Designing a minibinder against a DUF1844 domain-containing protein

A methionine sat at the heart of this site, on a target helix lined with greasy side chains and flanked by glutamines. The target was a DUF1844 domain-containing protein from the FCB group, possibly a single domain of it, and the binder was an 87-residue helical minibinder. Every structure and binding effect you will hear about was computed, not measured.

The target sequence: MPVDKDLFLQLVIMFQTAAYQQMGKVKNPLTDKMEKDLAQAQFSIDMLGMLEEKTKGNLSEEEKKYLELALYELRMNYLDEVKKEGEGKSTETEKSS

The starting binder: MLSRKFDEIRRKIKERVPDIDPDLIDEQLDAMKSLFAELLGVDDDDDDDDDDDDARAARFVSLFKPPLVLFVVKFARIRQRRRRRRQ

Predicted starting complex, target first:
């Protein structure tokens, strides 16, 4: 994966990572805590969607496909997390560590 | 200003992961800074980083500080491993 040569893909991956961290799926490396904020996750996903619009017509086929798939997966994960929050439940804590 | 916020992040990363080549950390952060500036429409020294551009850039960096750290560390490690293995 030529991410070190394609700064745009690096940026996309950074937003993708941001959304996952804000959904509580990846630890905050500065605090070593899982910190969940779905409003921020939504904002990160929206920023990536805006990036897709601003770059329309300027992306390679690979970049376009990656971005489309990344947004789709993020949105699905976001909806799943919102659904879990609506249930208001801690069925099983993922903090085994 | 973008530069100052990135310098703070640079220092934090180097303290937390001293096993990664600091030049690779710098390289990734500088690349990200350039992309952020371009994406946000913030020129490094256009007019005078007015409230609009600076506020947007500051909010952007503040929102993404933790994942930016994750990203930079991840890619610097990948580049460090690839240099040792591929060459």
């Amino acid at each position: 994966m030529p991410v070190d040569k394609d700064l745009f893909l690096q940026l996309v991956i950074m937003f993708q990572t941001a959304a996952y961290q804000q959904m509580g799926k990846v630890k905050n490396p500065l605090t070593d805590k899982m910190e969940k904020d779905l409003a921020q996750a939504q904002f990160s996903i929206d920023m990536l969607g805006m990036l897709e619009e601003k770059t329309k017509g300027n992306l390679s086929e690979e970049e376009k496909k990656y971005l489309e798939l990344a947004l789709y997966e993020l949105r699905m994960n976001y909806l799943d997390e919102v659904k879990k929050e609506g249930e208001g439940k801690s069925t099983e804590t993922e903090k085994s560590s | 200003m973008l530069s100052r916020k990135f310098d703070e992040i640079r220092r934090k990363i180097k303290e937390r992961v001293p096993d990664i080549d600091p030049d690779l950390i710098d390289e990734q952060l500088d690349a990200m800074k350039s992309l952020f500036a371009e994406l946000l429409g913030v020129d490094d020294d256009d007019d005078d980083d007015d409230d609009d551009d600076d506020a947007r850039a500051a909010r952007f960096v503040s929102l993404f500080k933790p994942p930016l750290v994750l990203f930079v560390v991840k890619f610097a490690r990948i580049r460090q491993r690839r240099r040792r293995r591929r060459q």

That methionine was the target's Met14. The binder met it and its neighbours with its second and third helices, while its first helix reached a target loop around Pro29. Each candidate carried one or more swaps in the binder and was compared with the best design so far.

1. Swapping Gln28 to Met likely made a looser binder than the starting design. On the second helix, Gln28 had formed a hydrogen bond with the target's Gln10. Methionine has no amide to offer, which may explain the loss, although this candidate could not be placed reliably on the target. Gln28 stayed.

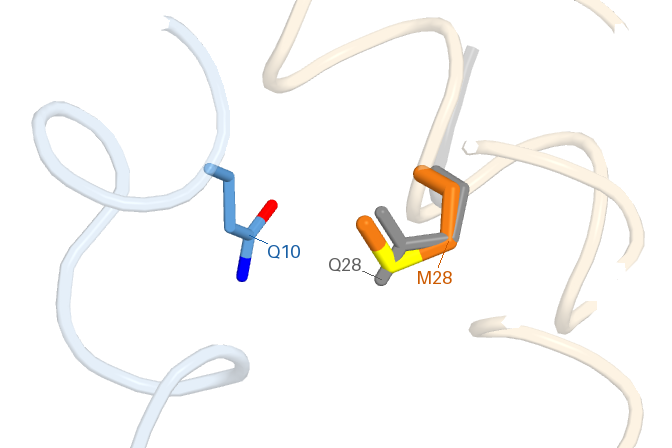
Gln28 to Met, laid onto the earlier pose beside the target's Gln10, with the old side chain gray, the new one orange and target residues blue. In every panel, a dashed line is a polar contact in that particular model; the text goes by what most predictions agree on, which may be fewer bonds.

2. With Asp44 to Pro, the binder was predicted to grip the target about the same. Asp44 lay in an acidic loop and had no lasting contact with the target. The candidate's pose was uncertain, so I would read little into the result, and the swap was left behind.

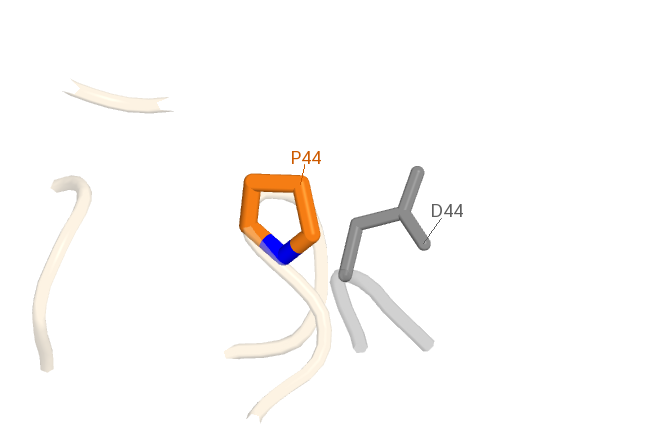
Asp44 to Pro, with no target residue close enough to draw.

3. For Pro67 to Ala, the computed verdict was stabilizing for binding. Both side chains rested against the target's Thr17 and Ala18, and the binder's neighbouring Pro66 now reached the target's Gln21. Removing a rigid ring may have let this part of the third helix settle more comfortably. This became the best design so far.

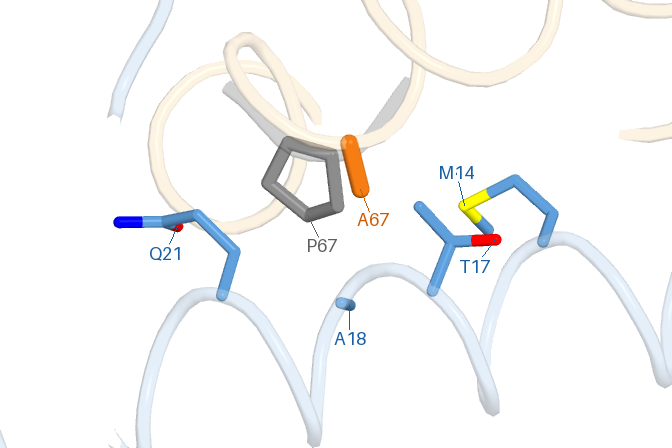
Pro67 to Ala, with the target's Met14, Thr17, Ala18 and Gln21.

4. Under Met32 to Leu, the predicted affinity moved downward. In the best design so far, this second-helix methionine lay against the target's Met14, whereas leucine only grazed Gln10. The binder's Leu68 picked up contact with Met14, evidently without making up the difference. A long, flexible chain seemed to fit better than a branched one, and Met32 stayed.

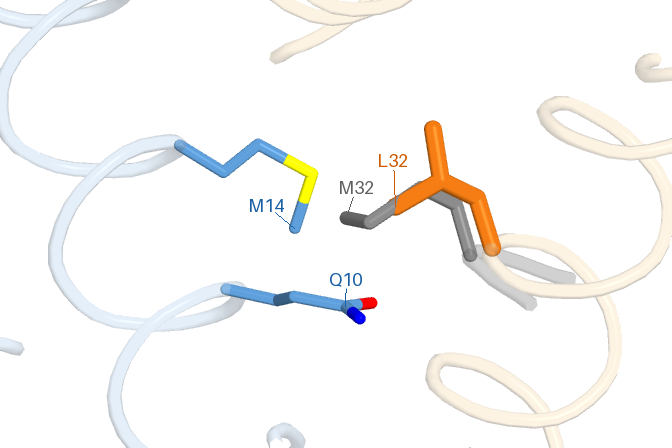
Met32 to Leu, with the target's Gln10 and Met14.

5. The predicted affinity of the Phe71 to Thr candidate came out far ahead. From the third helix, the ring had leaned on the target's Gln10 and Ile13. Threonine instead nestled among Ile13, Met14 and Thr17, and the binder's Ala67 also reached Met14. My inference is that the smaller side chain let the helices fit together more snugly. This became the best design so far.

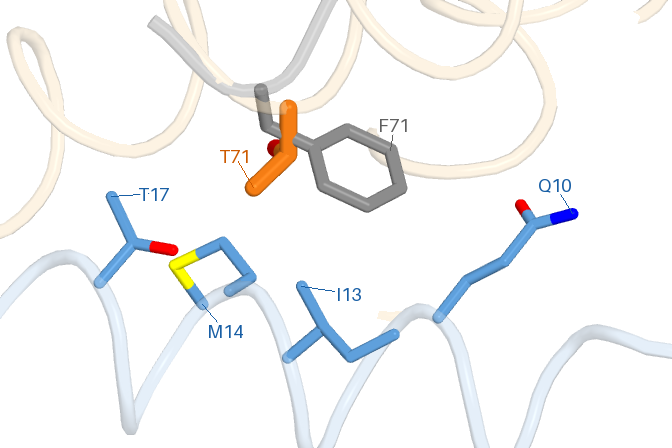
Phe71 to Thr, with the target's Gln10, Ile13, Met14 and Thr17.

6. Leu63 to Pro likely made a far looser binder. This third-helix leucine had touched the target's Gln40 and Phe43, with its backbone hydrogen-bonded to Gln22. Proline kept only Phe43. Nearby, the binder's Phe60, Phe64 and Lys65 lost the target's Phe15, Ser44 and Leu30, respectively. In this design the disturbance seemed to spread along the helix, and Leu63 stayed.

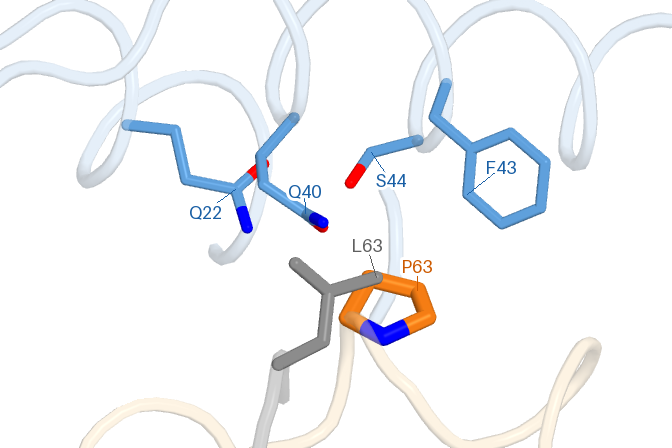
Leu63 to Pro, with the target's Gln22, Gln40, Phe43 and Ser44.

7. With Lys12 to Ile, the modelled grip was about the same. On the first helix, lysine had only brushed the target's Leu30, while isoleucine sat firmly against it. Elsewhere, the binder's Ala31, Pro66 and Leu68 gained the target's Leu7, Pro29 and Met14, respectively. So extra contacts need not improve a prediction, and the swap was set aside.

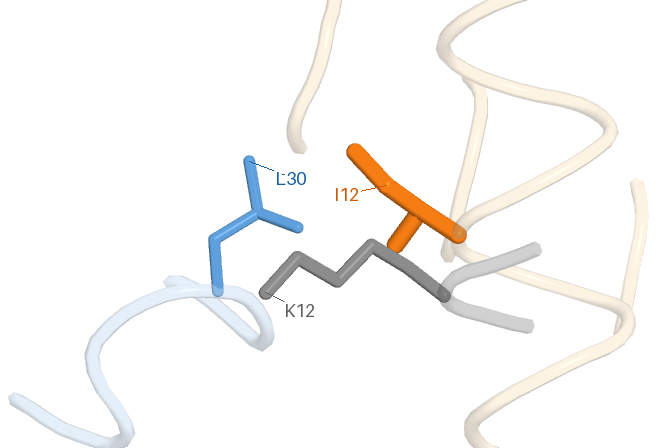
Lys12 to Ile, with the target's Leu30.

8. Leu68 to Met together with Thr71 to Phe was computed to be strongly destabilizing for binding. Met68 leaned on the target's Met14, which leucine had only skimmed. The ring at 71 shifted toward Gln10, keeping Ile13 but giving up Met14 and Thr17. The binder's Leu70 gained the target's Val26, and its Phe75 lost Gln10. Candidate 5 made the ring a suspect, but the methionine's share was unknown. Neither swap was kept.

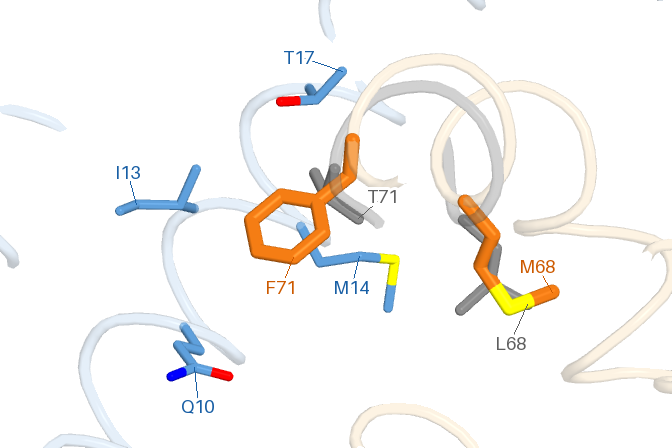
Leu68 to Met and Thr71 to Phe, with the target's Gln10, Ile13, Met14 and Thr17.

9. Under Glu27 to Asp and Ala31 to Ile, the predicted affinity moved upward. Both lay on the second helix. Aspartate gave up glutamate's contact with the target's Met1, and isoleucine traded alanine's contact with Val3 for a light touch on Leu7 and Gln10. The binder's Leu35 lost Leu7, but its Phe75 gained the target's Val3 and Asp4, and its Arg82 formed a salt bridge with Asp4. The benefit may have come from this rearrangement around the target's N-terminus, though neither swap could be credited alone. Both entered the best design so far.

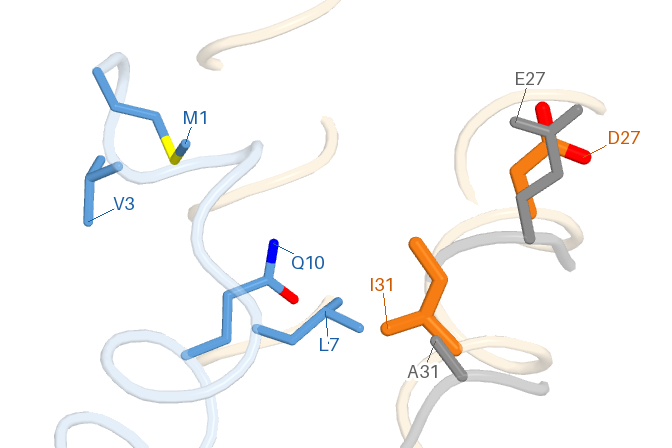
Glu27 to Asp and Ala31 to Ile, with the target's Met1, Val3, Leu7 and Gln10.

10. The predicted affinity of the candidate combining Leu63 to Pro and Lys74 to Pro came out far behind. The pose shifted, and Pro63 made only glancing contact with the target's Gln22 and Gln40. The binder's Phe60 lost the target's Phe15, and its Phe75 lost Asp4. Position 74 had no stable contact before or after, but proline lacks the backbone NH a helix relies on, so the pair may have distorted the third helix. Both were dropped.

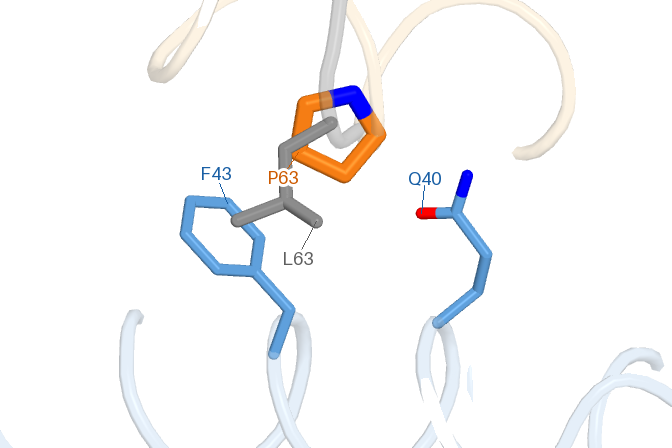
Leu63 to Pro, with the old binder laid onto the new pose beside the target's Gln40 and Phe43.

11. Met1 to Gln likely made the binder neither tighter nor looser. Neither residue, at the binder's own N-terminus, engaged the target consistently, so polarity there probably mattered little. The swap was not kept.

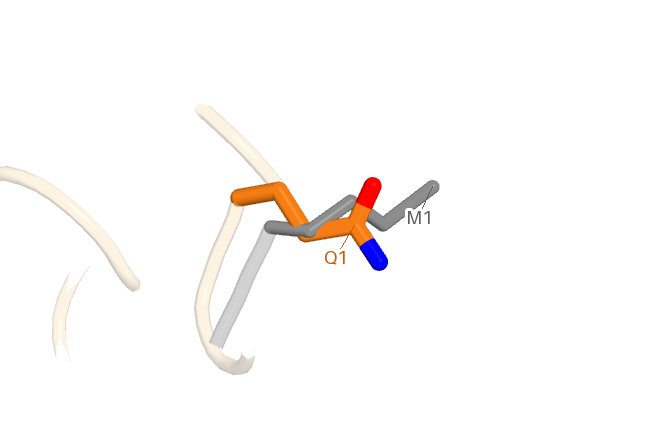
Met1 to Gln, with no target residue within drawing range.

12. With Lys14 to Arg, the expected grip was about the same. The swap preserved a positive charge on the first helix, and neither side chain found a regular partner on the target. Lys14 stayed.

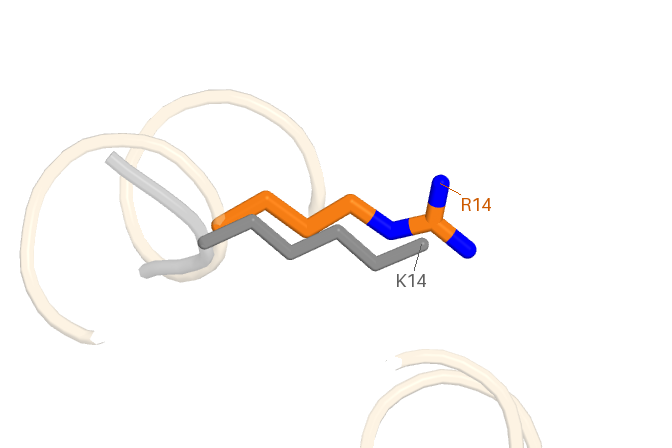
Lys14 to Arg, with no target residue near enough to show.

13. Thr71 to Phe, this time alone, was computed to be destabilizing for binding. The ring touched the target's Gln10, Ile13 and Met14 but lost Thr17, and the binder's Ala67 came away from Met14. With the swap isolated again, bulk looked like the likely problem. Thr71 stayed.

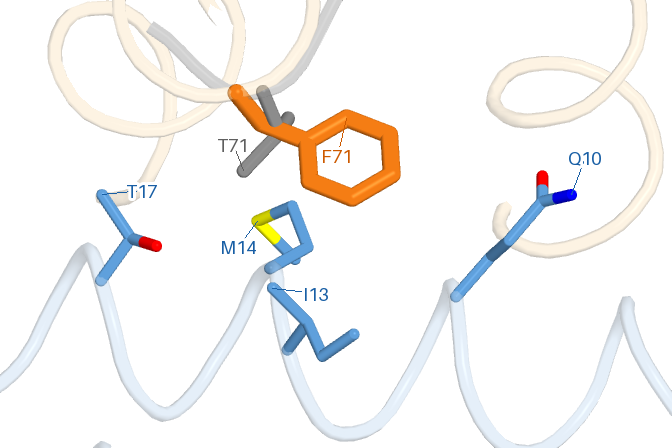
Thr71 to Phe, with the target's Gln10, Ile13, Met14 and Thr17.

14. Under Arg10 to Lys, the predicted affinity did not appreciably move. This first-helix position kept its charge and had no persistent target contact with either residue. The best design so far stood.

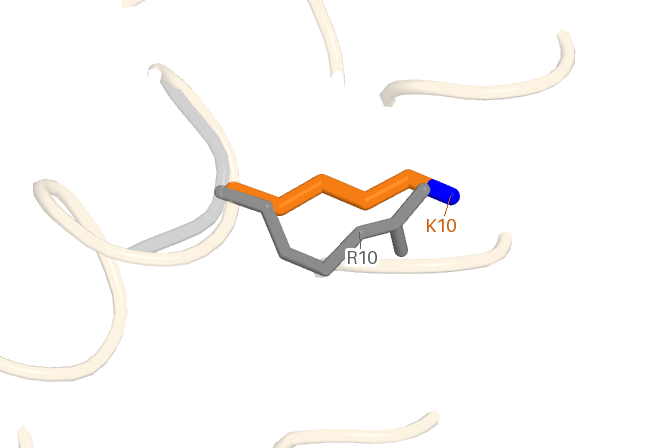
Arg10 to Lys, with no target residue close enough to draw.

15. The predicted affinity of the Asp49 to Glu candidate came out even. The swap lengthened a side chain in the acidic loop, where neither version held on to the target. It was left behind.

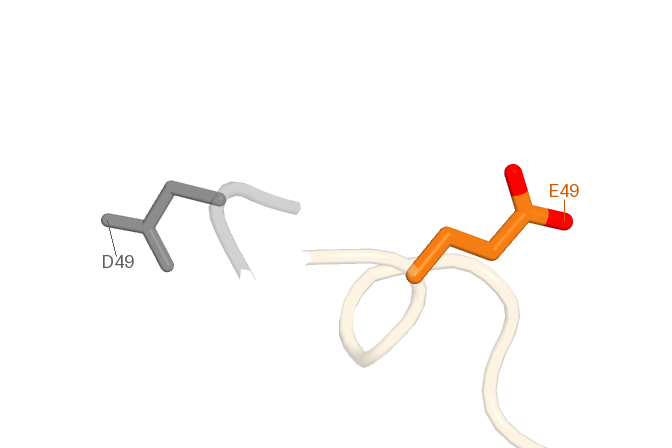
Asp49 to Glu, with the old binder laid onto the new pose and no target residue in range.

16. Leu63 to Pro, on its own, likely made the binder neither tighter nor looser. Proline lost the target's Phe43 but kept Gln40 and the backbone hydrogen bond to Gln22. The binder's Phe60 lost the target's Phe15 and Met47, and its Met32 moved from Met14 to Gln10. The surviving hydrogen bond might be why this differed from candidate 6, which lacked the swaps at 27 and 31, but the contacts did not settle it. The result also pointed to Pro74, alone or combined with Pro63, as the trouble in candidate 10. Leu63 stayed.

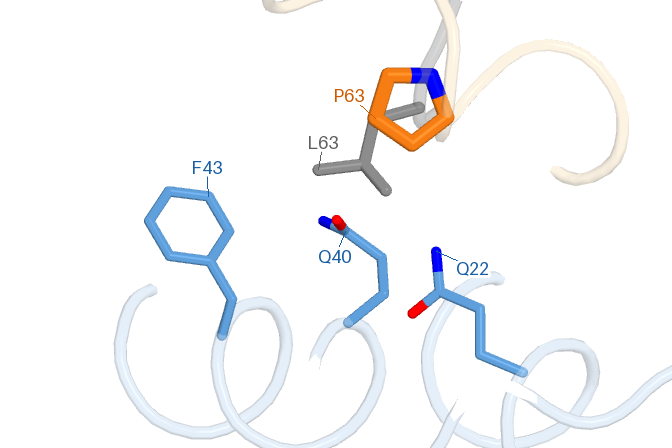
Leu63 to Pro, with the target's Gln22, Gln40 and Phe43.

17. With Thr71 to Val, the modelled grip was about the same. Valine has nearly threonine's shape and likewise met the target's Ile13, Met14 and Thr17, although the binder's Ala67 lost Met14. That suggested compact shape mattered more than either the hydroxyl or the Ala67 contact. Thr71 was retained.

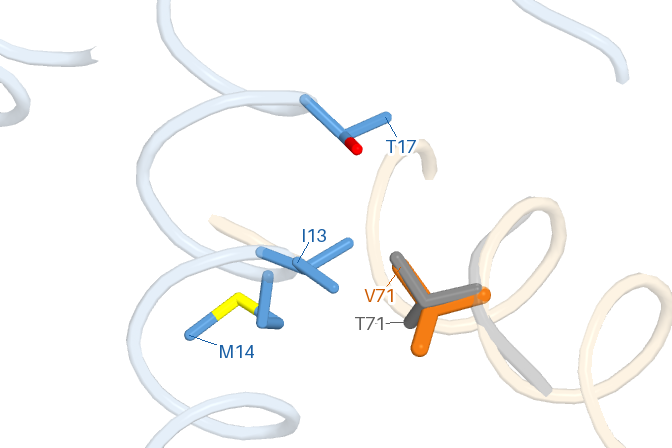
Thr71 to Val, with the target's Ile13, Met14 and Thr17.

18. For Lys12 to Val, the computed verdict was neutral for binding. Like lysine, valine only grazed the target's Leu30, while the binder's Pro66 took over a Leu30 contact from Val69. Position 12 seemed indifferent to charged or greasy side chains, and Lys12 stayed.

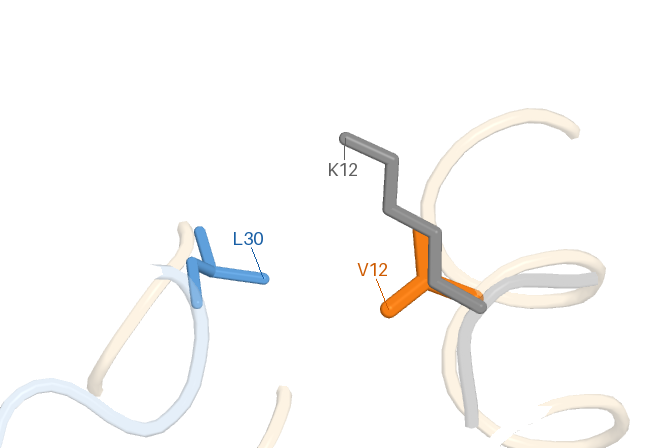
Lys12 to Val, with the target's Leu30.

19. Under Leu39 to Ile, the predicted affinity held about steady. On the second helix, isoleucine kept leucine's contact with the target's Phe15 and added Leu11. Either isomer apparently suited this greasy patch, and the swap was not adopted.

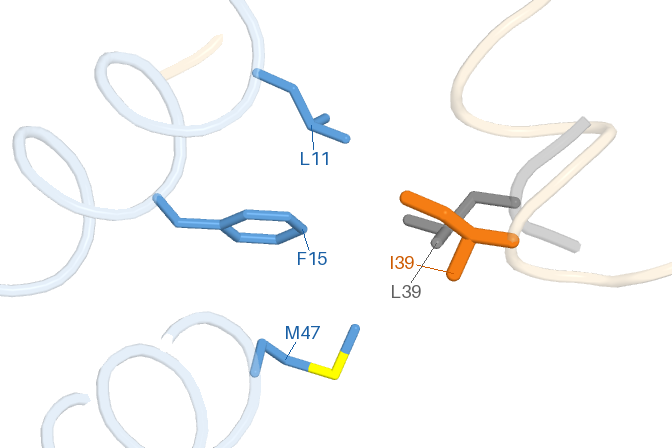
Leu39 to Ile, with the target's Leu11, Phe15 and Met47.

The overall best was candidate 9, carrying Glu27 to Asp, Ala31 to Ile, Pro67 to Ala and Phe71 to Thr. It was predicted to bind far better than the start, with a confidently modelled interface.

Its sequence: MLSRKFDEIRRKIKERVPDIDPDLIDDQLDIMKSLFAELLGVDDDDDDDDDDDDARAARFVSLFKPALVLTVVKFARIRQRRRRRRQ

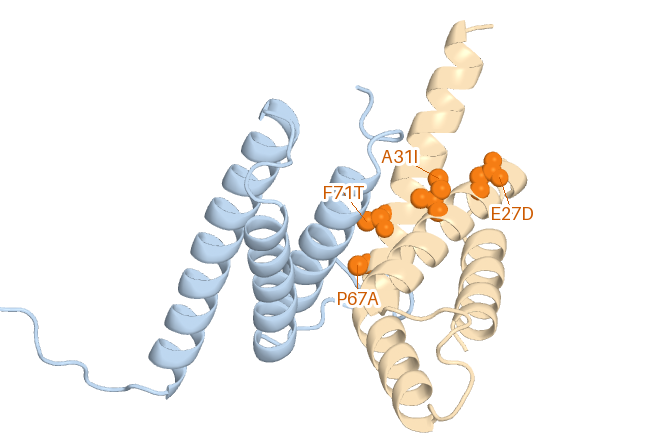
The whole final complex, with the target pale blue, the binder pale orange and side chains that differ from the start as orange spheres.

So what did this target want? The predictions favored small binder residues against its Ile13, Met14, Thr17 and Ala18: alanine at 67, and threonine or valine at 71. Around them lay a hydrophobic cover, with the binder's Met32, Phe36 and Phe64 on Met14, leucine or isoleucine at 39 on Phe15, and Phe60 and Leu63 on Phe43.

At the edges, the favored design had its Gln28 hydrogen-bonded to the target's Gln10, its Arg16 to the backbone of Pro29, and its Leu63 backbone to Gln22. Its Arg82 paired with the target's Asp4, a salt bridge that arrived with Asp27 and Ile31 together. Several of these positions, including 16, 36, 60, 64 and 82, were never varied, so their roles rested on modelled contacts alone.

Swaps away from the interface offered no predicted gain. The predictions argued against phenylalanine at 71, leucine at 32 and, less certainly, methionine at 28. They also counselled against adding prolines to the third helix, which were tolerated at best and otherwise very costly.